Biochemist: A cysteine stands out at this site, with two more close by. The target is a metal-binding protein from Pseudomonadota, and the binder is a 69-residue minibinder.

Target sequence: MHRRTLIAAALAVPFAGLARAQGADAPAITVFKDPNCGCCSGWVAHMRDAGFDVEARDVAPDALQAVKVEAGVAPDMASCHTALVGDYVVEGHVPAEDVRRLLDERPEALGLAVPGMPVGSPGMEMGGRVDPYEVKLLTASGAETFARHG

Starting binder: GRMMELKRRLRELIPIMKAKEEKMKKEDEEIAKEYKKGIMLANNMLRMTASIEELEEFIRIVEDFIANH

The two are predicted to dock like this:
């Protein structure tokens, strides 16, 4: 008898529960970026709009470089900002959908990278154009294509 | 070299985009926002490491946008 009453009360709060669960259970991201990087801030906004709980940490260029070295980001994979998502590194302007796929599939890898600043990647949007770019999966054997955009 | 040439061209486009942004604030606010973003991206590419290919494509996109807006 008591369990049915509790179930009915739980069902009476579906929208509020969904809103609280979404806010409370949003995947966390820590982003290290230059305080003056507008495209990095654009990527942070993109990830927040996609439902991630993003903590942006402004760091000096030397500190950002140290984060990349510690995370294992190779120079040819480097971008404007470095993010930590669970046990993964997410380097650069990686679309939110690819970060979600990473977390869904949980491959054995360091993480994802979009090297550089490809035009049209999240935070780099201009004129509705998307330059072809790849999201790289960073494995022990090297980088391989995870997704293509553009 | 080629990198310095591309950065010089990009620096030349910034004041053009600023003039266009100012004009478009009165005529089409969405286009003005695109110019504001283009100026931000140009400044980022000039401060940060960008490849020759990234600079070439960005300049092409900006020049095309200016020609059409």

Structural biologist: All the structures and binding effects here are a model's estimates, with nothing measured. Each candidate is compared with the parent, the best design so far.

Biochemist: Binder Met45, in helix 2, grazes target Met117, Val119 and Met124. Is Met45→Val predicted to hold on more tightly?

Structural biologist: Seemingly not; its modelled grip loosens, and it has no reliable placement. A short, beta-branched side chain may lose reach and suit the helix poorly.

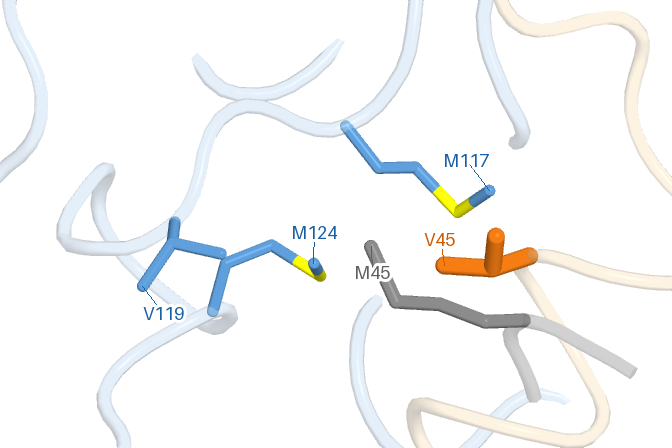
Met45→Val, with the old side chain in gray, the new in orange, and target Met117, Val119 and Met124 in blue. These views use one predicted model apiece and draw its polar contacts as dashes; only those that persist from model to model count as bonds in the text.

Biochemist: Binder Glu34 hydrogen-bonds to the backbone of target Gly127, and Phe58, in helix 3, rests on target Val119 and Met126. Should Glu34→Asp/Phe58→Leu stick better?

Structural biologist: No, predicted binding is worse, with no trustworthy arrangement. Both side chains shrink and may fall short of their partners, but either could be responsible.

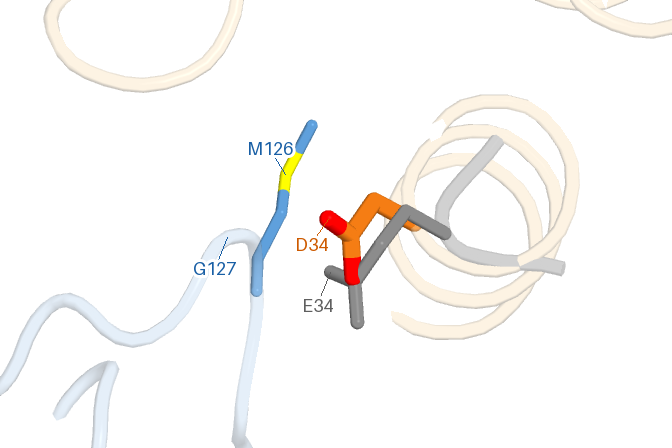
Glu34→Asp beside target Met126 and Gly127.

Biochemist: Back at that lightly touching methionine, what is the predicted effect of Met45→Thr?

Structural biologist: Negative. The complex is too uncertain to give contacts. Threonine shares valine's short, branched shape, which suggests the same difficulty.

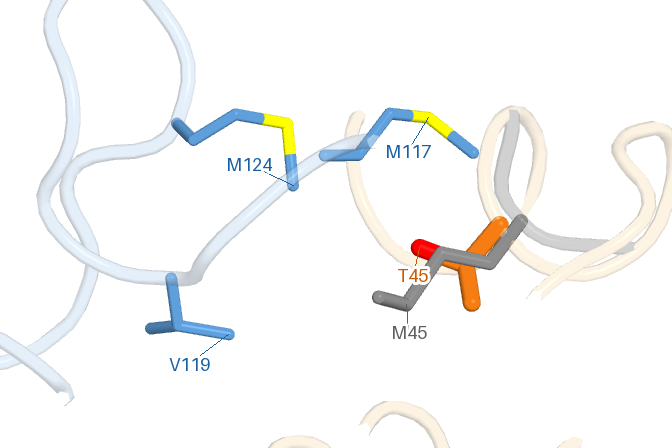
Met45→Thr laid onto the parent's pose, near target Met117, Val119 and Met124.

Biochemist: Binder Arg47, ending helix 2, lies against target Asn36 and hydrogen-bonds to its backbone. What would you expect Arg47→Leu to do to binding?

Structural biologist: Probably weaken it, according to the model, which cannot settle on a placement. Leucine's side chain cannot donate that hydrogen bond, a plausible cause.

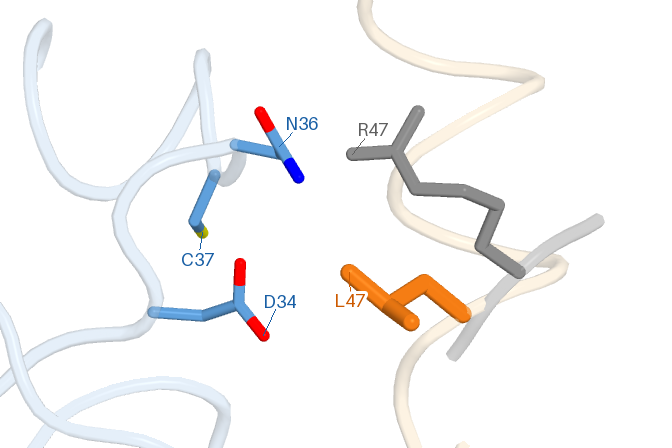
Arg47→Leu near target Asp34, Asn36 and Cys37.

Biochemist: Which way does computed binding move with Glu34→Arg, replacing the helix 2 partner of target Gly127?

Structural biologist: Downward, and the binding geometry is unclear. Arginine reverses the charge and replaces an acceptor with donors, so it presumably cannot make the same backbone bond.

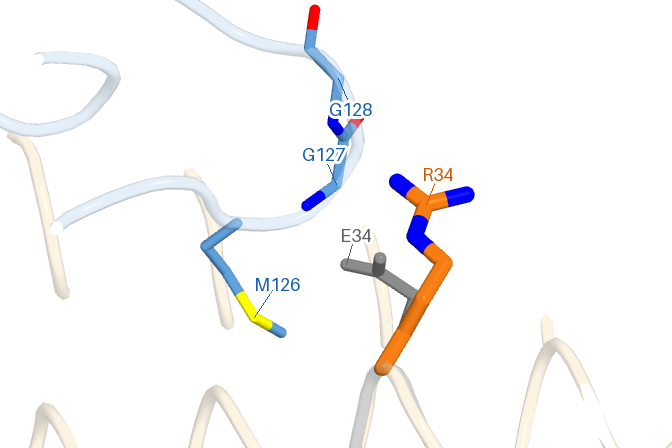
Glu34→Arg laid onto the parent's pose, near target Met126, Gly127 and Gly128.

Biochemist: Binder loop residue Thr49 brushes target Met117, while Glu57 in helix 3 presses against target Asp131, another acid. Does Thr49→Pro/Glu57→Asn hold more tightly in the model?

Structural biologist: Seemingly yes; predicted binding improves, and this becomes the parent. Pro49 and Asn57 only skim those same partners. Removing the charge repulsion may help, and proline may stiffen the loop, but neither is tested alone.

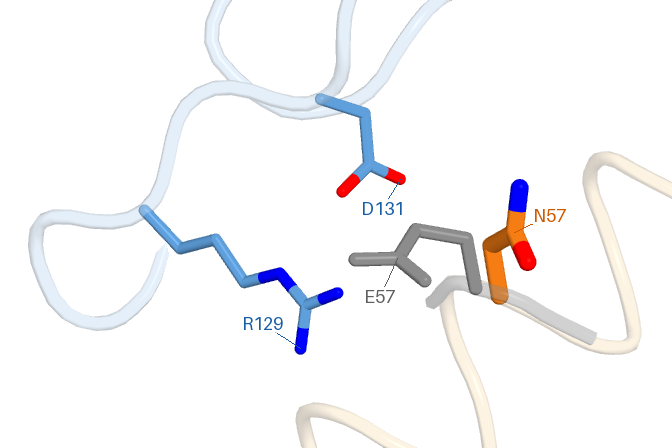
Glu57→Asn beside target Arg129 and Asp131.

Biochemist: Binder Met40 in helix 2 sits on target Gly38, and Ile61 in helix 3 contacts target Val119, Met126 and Arg129. Should Met40→Leu/Ile61→Lys stick better?

Structural biologist: No, predicted binding is far worse, and no dependable complex emerges. Lysine would bring a positive charge to a greasy patch beside an arginine, though losing Met40 could also matter.

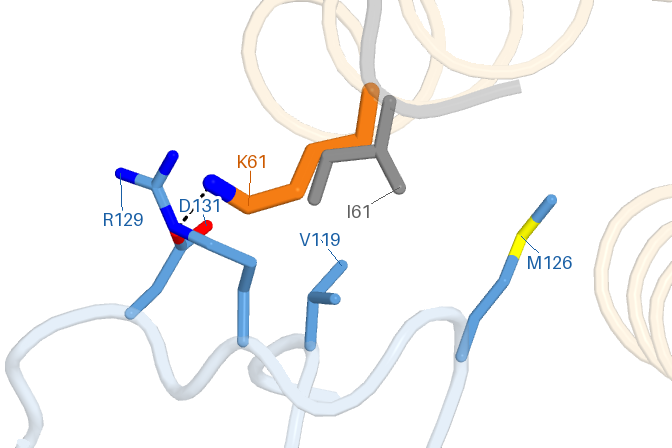
Ile61→Lys among target Val119, Met126, Arg129 and Asp131.

Biochemist: Binder Asn44, in helix 2, touches target Cys37 and Cys39 and hydrogen-bonds to the backbone of target Gly38. What is the computed effect of Asn44→Asp?

Structural biologist: Strongly positive, making this the new parent. Asp44 contacts all three and bonds to the backbones of both Gly38 and Cys39. Those begin a target helix, where exposed amide groups likely welcome a carboxylate. Binder Leu41 also gains contact with target Cys39, and binder Met45 with target Met117.

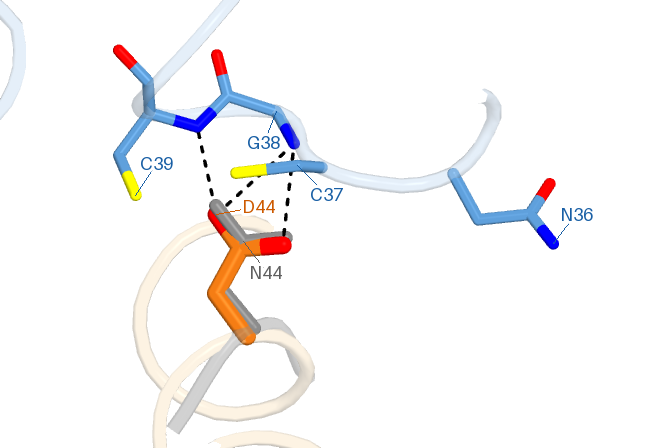
Asn44→Asp against target Asn36, Cys37, Gly38 and Cys39.

Biochemist: Binder loop residue Met48 nestles against target Cys37, Cys80 and Met117. Glu54, in helix 3, touches target Gly116 and Met117, bonding to the latter's backbone. What do you expect Met48→Tyr/Glu54→Gln to do to binding?

Structural biologist: Probably strengthen it greatly, the model says, and both substitutions carry forward. Tyr48 keeps those contacts and hydrogen-bonds to target Asp34. Gln54 adds contact with target Pro118 and a bond to the backbone of target Pro115, plausibly because its amide can donate to a carbonyl where glutamate cannot. Binder Pro49 now meets target Ala78 and Ser79. The credit belongs to the pair.

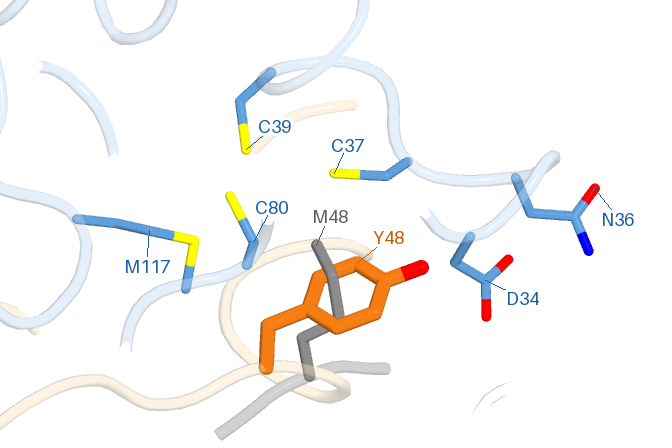
Met48→Tyr with target Asp34, Cys37, Cys80 and Met117 among its neighbours.

Biochemist: In helix 2, binder Lys37 makes a salt bridge and a backbone hydrogen bond with target Glu125, and Leu41 covers target Cys39 and Met124. Where does predicted binding go with Lys37→Ile/Leu41→Tyr?

Structural biologist: Nowhere much, so the parent stays. Ile37 hardly reaches Glu125, while Tyr41 spreads along target residues 123 to 126, bonding to the backbones of Gly123 and Glu125. Binder Glu34 loses its contacts. The gains and losses may cancel.

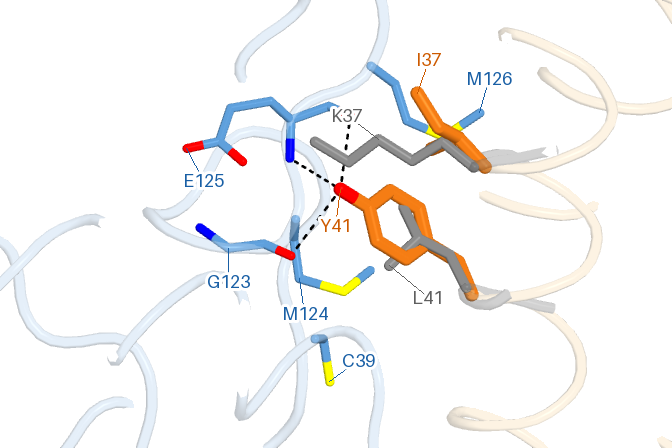
Lys37→Ile/Leu41→Tyr near target Cys39, Gly123, Met124, Glu125 and Met126.

Biochemist: Binder Met45 now leans on target Met117 and Met124. Is Met45→Tyr predicted to grip more tightly?

Structural biologist: Seemingly not; the modelled grip stays similar, and the parent stands. Tyr45 keeps both partners and bonds to the Met117 backbone, but binder Leu41, Asp44 and Ile61 each lose a contact. Unlike valine and threonine in the starting design, tyrosine may have the reach this position needs.

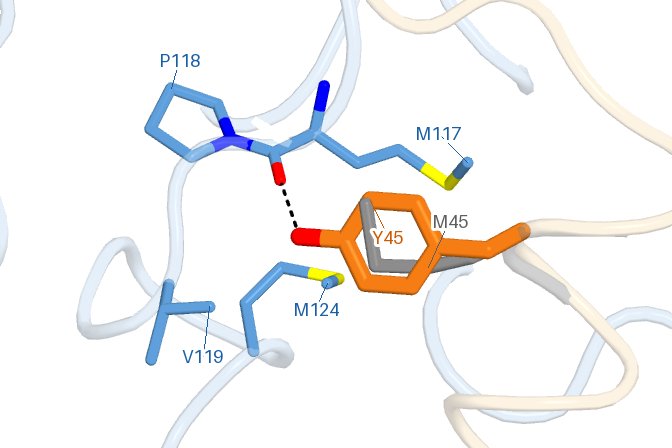
Met45→Tyr beside target Met117, Pro118, Val119 and Met124.

Biochemist: Binder Glu34 touches target Met126 and bonds to Gly127, while binder Asp44 bonds to target Gly38 and Cys39. Should Glu34→Leu/Asp44→Ile stick better?

Structural biologist: No, computed binding is much worse. Leu34 finds no lasting contact. Ile44 touches target Cys37, Cys39 and Met117 without hydrogen bonds, and binder Tyr48 slips off target Cys37 and Met117. Greasy contact apparently cannot replace the backbone bonds, though the two losses cannot be separated.

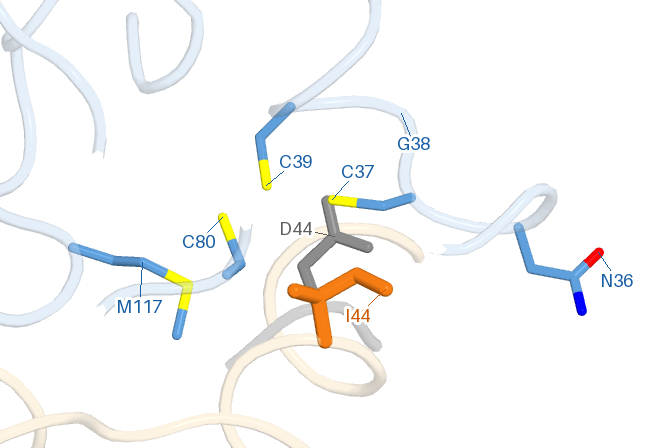
Asp44→Ile near target Cys37, Gly38, Cys39 and Met117.

Biochemist: Binder Leu41 contacts target Cys39 and Met124, and binder Pro49 contacts target Ala78 and Ser79. What is the predicted effect of Leu41→Val/Pro49→Ser?

Structural biologist: Negative. Val41 keeps only Met124, Ser49 merely grazes target Gly116 and Met117, and binder Lys37 loses its bonds to target Glu125. Shorter reach, a looser loop or both could explain it.

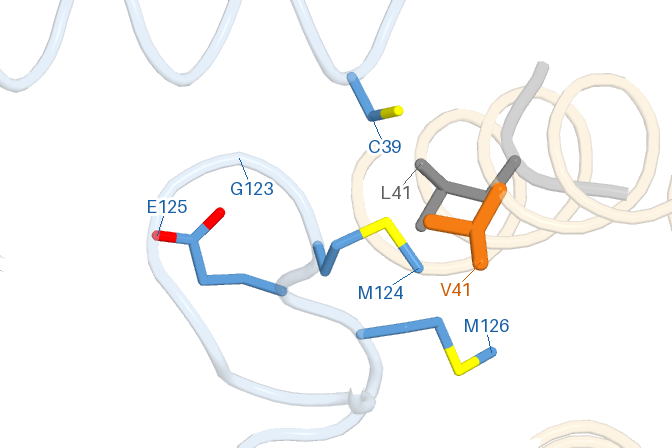
Leu41→Val near target Cys39 and residues Gly123 to Met126.

Biochemist: Binder Met45 touches target Met117 and Met124, and binder Tyr48 bonds to target Asp34 beside the cysteines. What would you expect Met45→Tyr/Tyr48→Met to do to binding?

Structural biologist: Probably nothing; the prediction is about level, and the parent remains. Tyr45 again bonds to the Met117 backbone, while Met48 keeps tyrosine's neighbours without its hydrogen bond. Since Met45→Tyr alone is also neutral, the bond to target Asp34 looks dispensable here.

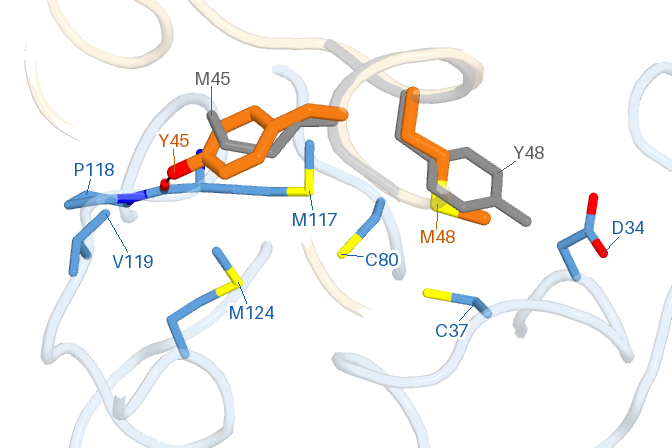
Met45→Tyr/Tyr48→Met among target Asp34, Cys37, Cys80, Met117 and Met124.

Biochemist: Binder Tyr48 lies against target Asp34, Cys37, Cys80 and Met117. Which way does modelled binding move with Tyr48→His?

Structural biologist: It stays roughly flat, so tyrosine is retained. His48 loses the hydrogen bond and the Cys37 contact but keeps the rest. Filling this space may matter more than bonding. That hints at a role for Gln54 in the earlier paired gain, although no candidate isolates it.

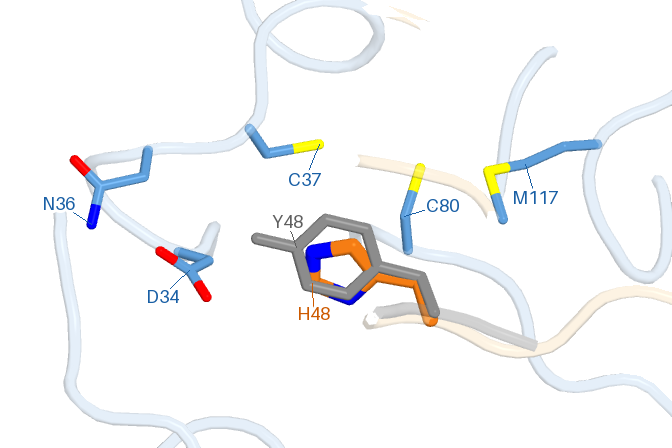
Tyr48→His near target Asp34, Asn36, Cys37, Cys80 and Met117.

Biochemist: Binder Glu34 reaches target Met126 and Gly127, and binder Leu41 spans target Cys39 and Met124. Should Glu34→Asp/Leu41→Val stick better?

Structural biologist: No, predicted binding worsens. The new aspartate scarcely reaches its partners, and Val41 again loses Cys39. Length seems useful, but each of these substitutions appears only in pairs.

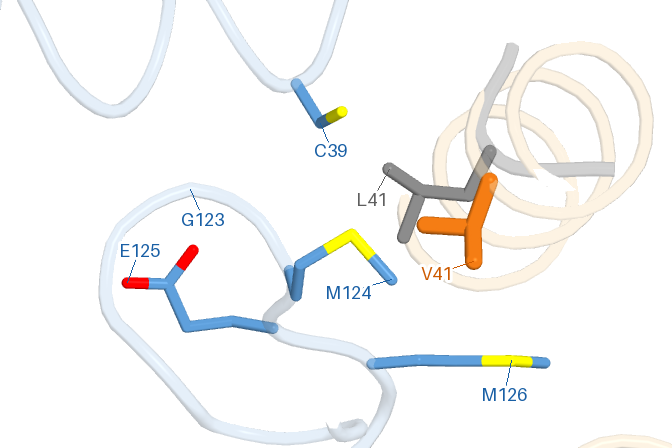
Leu41→Val beside target Cys39, Gly123, Met124, Glu125 and Met126.

Biochemist: The binder's own Gly38, in helix 2, is just within reach of target Met126. Is Gly38→Trp predicted to hold on more tightly?

Structural biologist: Seemingly not; the computed grip is similar, and glycine stays. Trp38 lies on Met126, but binder Glu34 loses its contacts and binder Leu41 leaves target Met124. The ring appears to trade existing contacts for its own.

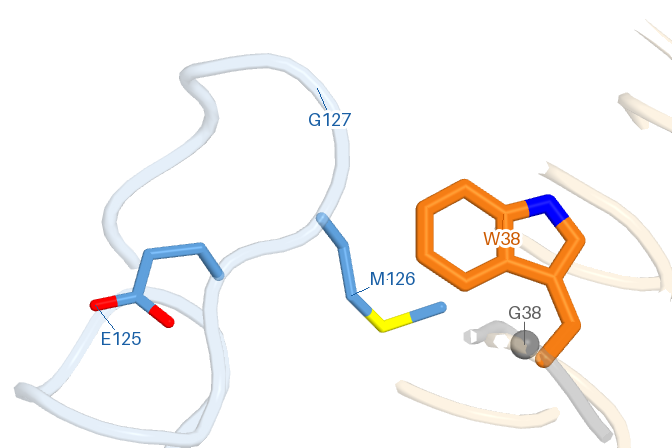
Binder Gly38→Trp beside target Glu125, Met126 and Gly127.

Biochemist: Which design ranks highest overall?

Structural biologist: The one carrying Asn44→Asp/Met48→Tyr/Thr49→Pro/Glu54→Gln/Glu57→Asn. It is predicted to bind far better than the start, with a confidently modelled interface.

Its sequence: GRMMELKRRLRELIPIMKAKEEKMKKEDEEIAKEYKKGIMLANDMLRYPASIEQLENFIRIVEDFIANH

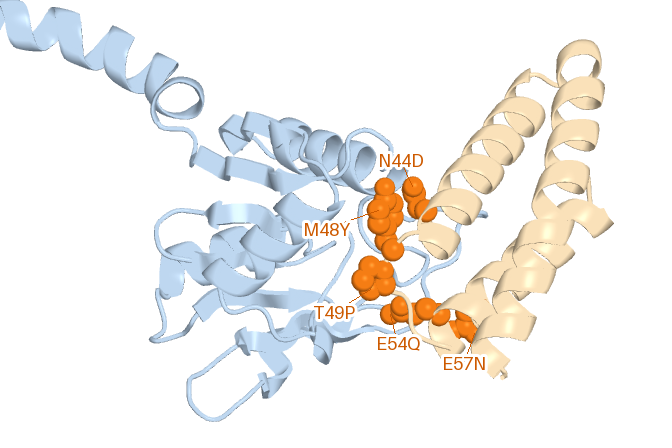
The whole final complex, with the target pale blue, the binder pale orange, and side chains that differ from the start as orange spheres.

Biochemist: So what does this target want from a binder?

Structural biologist: The predictions favor side chains that hydrogen-bond to its exposed backbone. The clearest is binder Asp44, facing target Gly38 and Cys39. Binder Gln54, Glu34, Lys37 and Arg47 also bond to the backbone, at target Pro115 and Met117, Gly127, Glu125 and Asn36 respectively.

Around those bonds, they favor hydrophobic cover for target Met117, Val119, Met124 and Met126, supplied by binder Leu41, Met45, Phe58, Ile61 and Phe65. Binder position 45 accepts methionine or tyrosine, and 48 accepts tyrosine, histidine or, alongside Tyr45, methionine. Proline at 49 and a neutral residue at 57, facing target Asp131, are favored as a pair.

They disfavor short, branched residues at binder position 45, leucine at 47 and arginine at 34. On paired evidence only, they also discourage a hydrophobic residue at 44, lysine at 61, and shorter side chains at 34, 41 and 58. Extra bulk brings no predicted gain where it displaces existing contacts.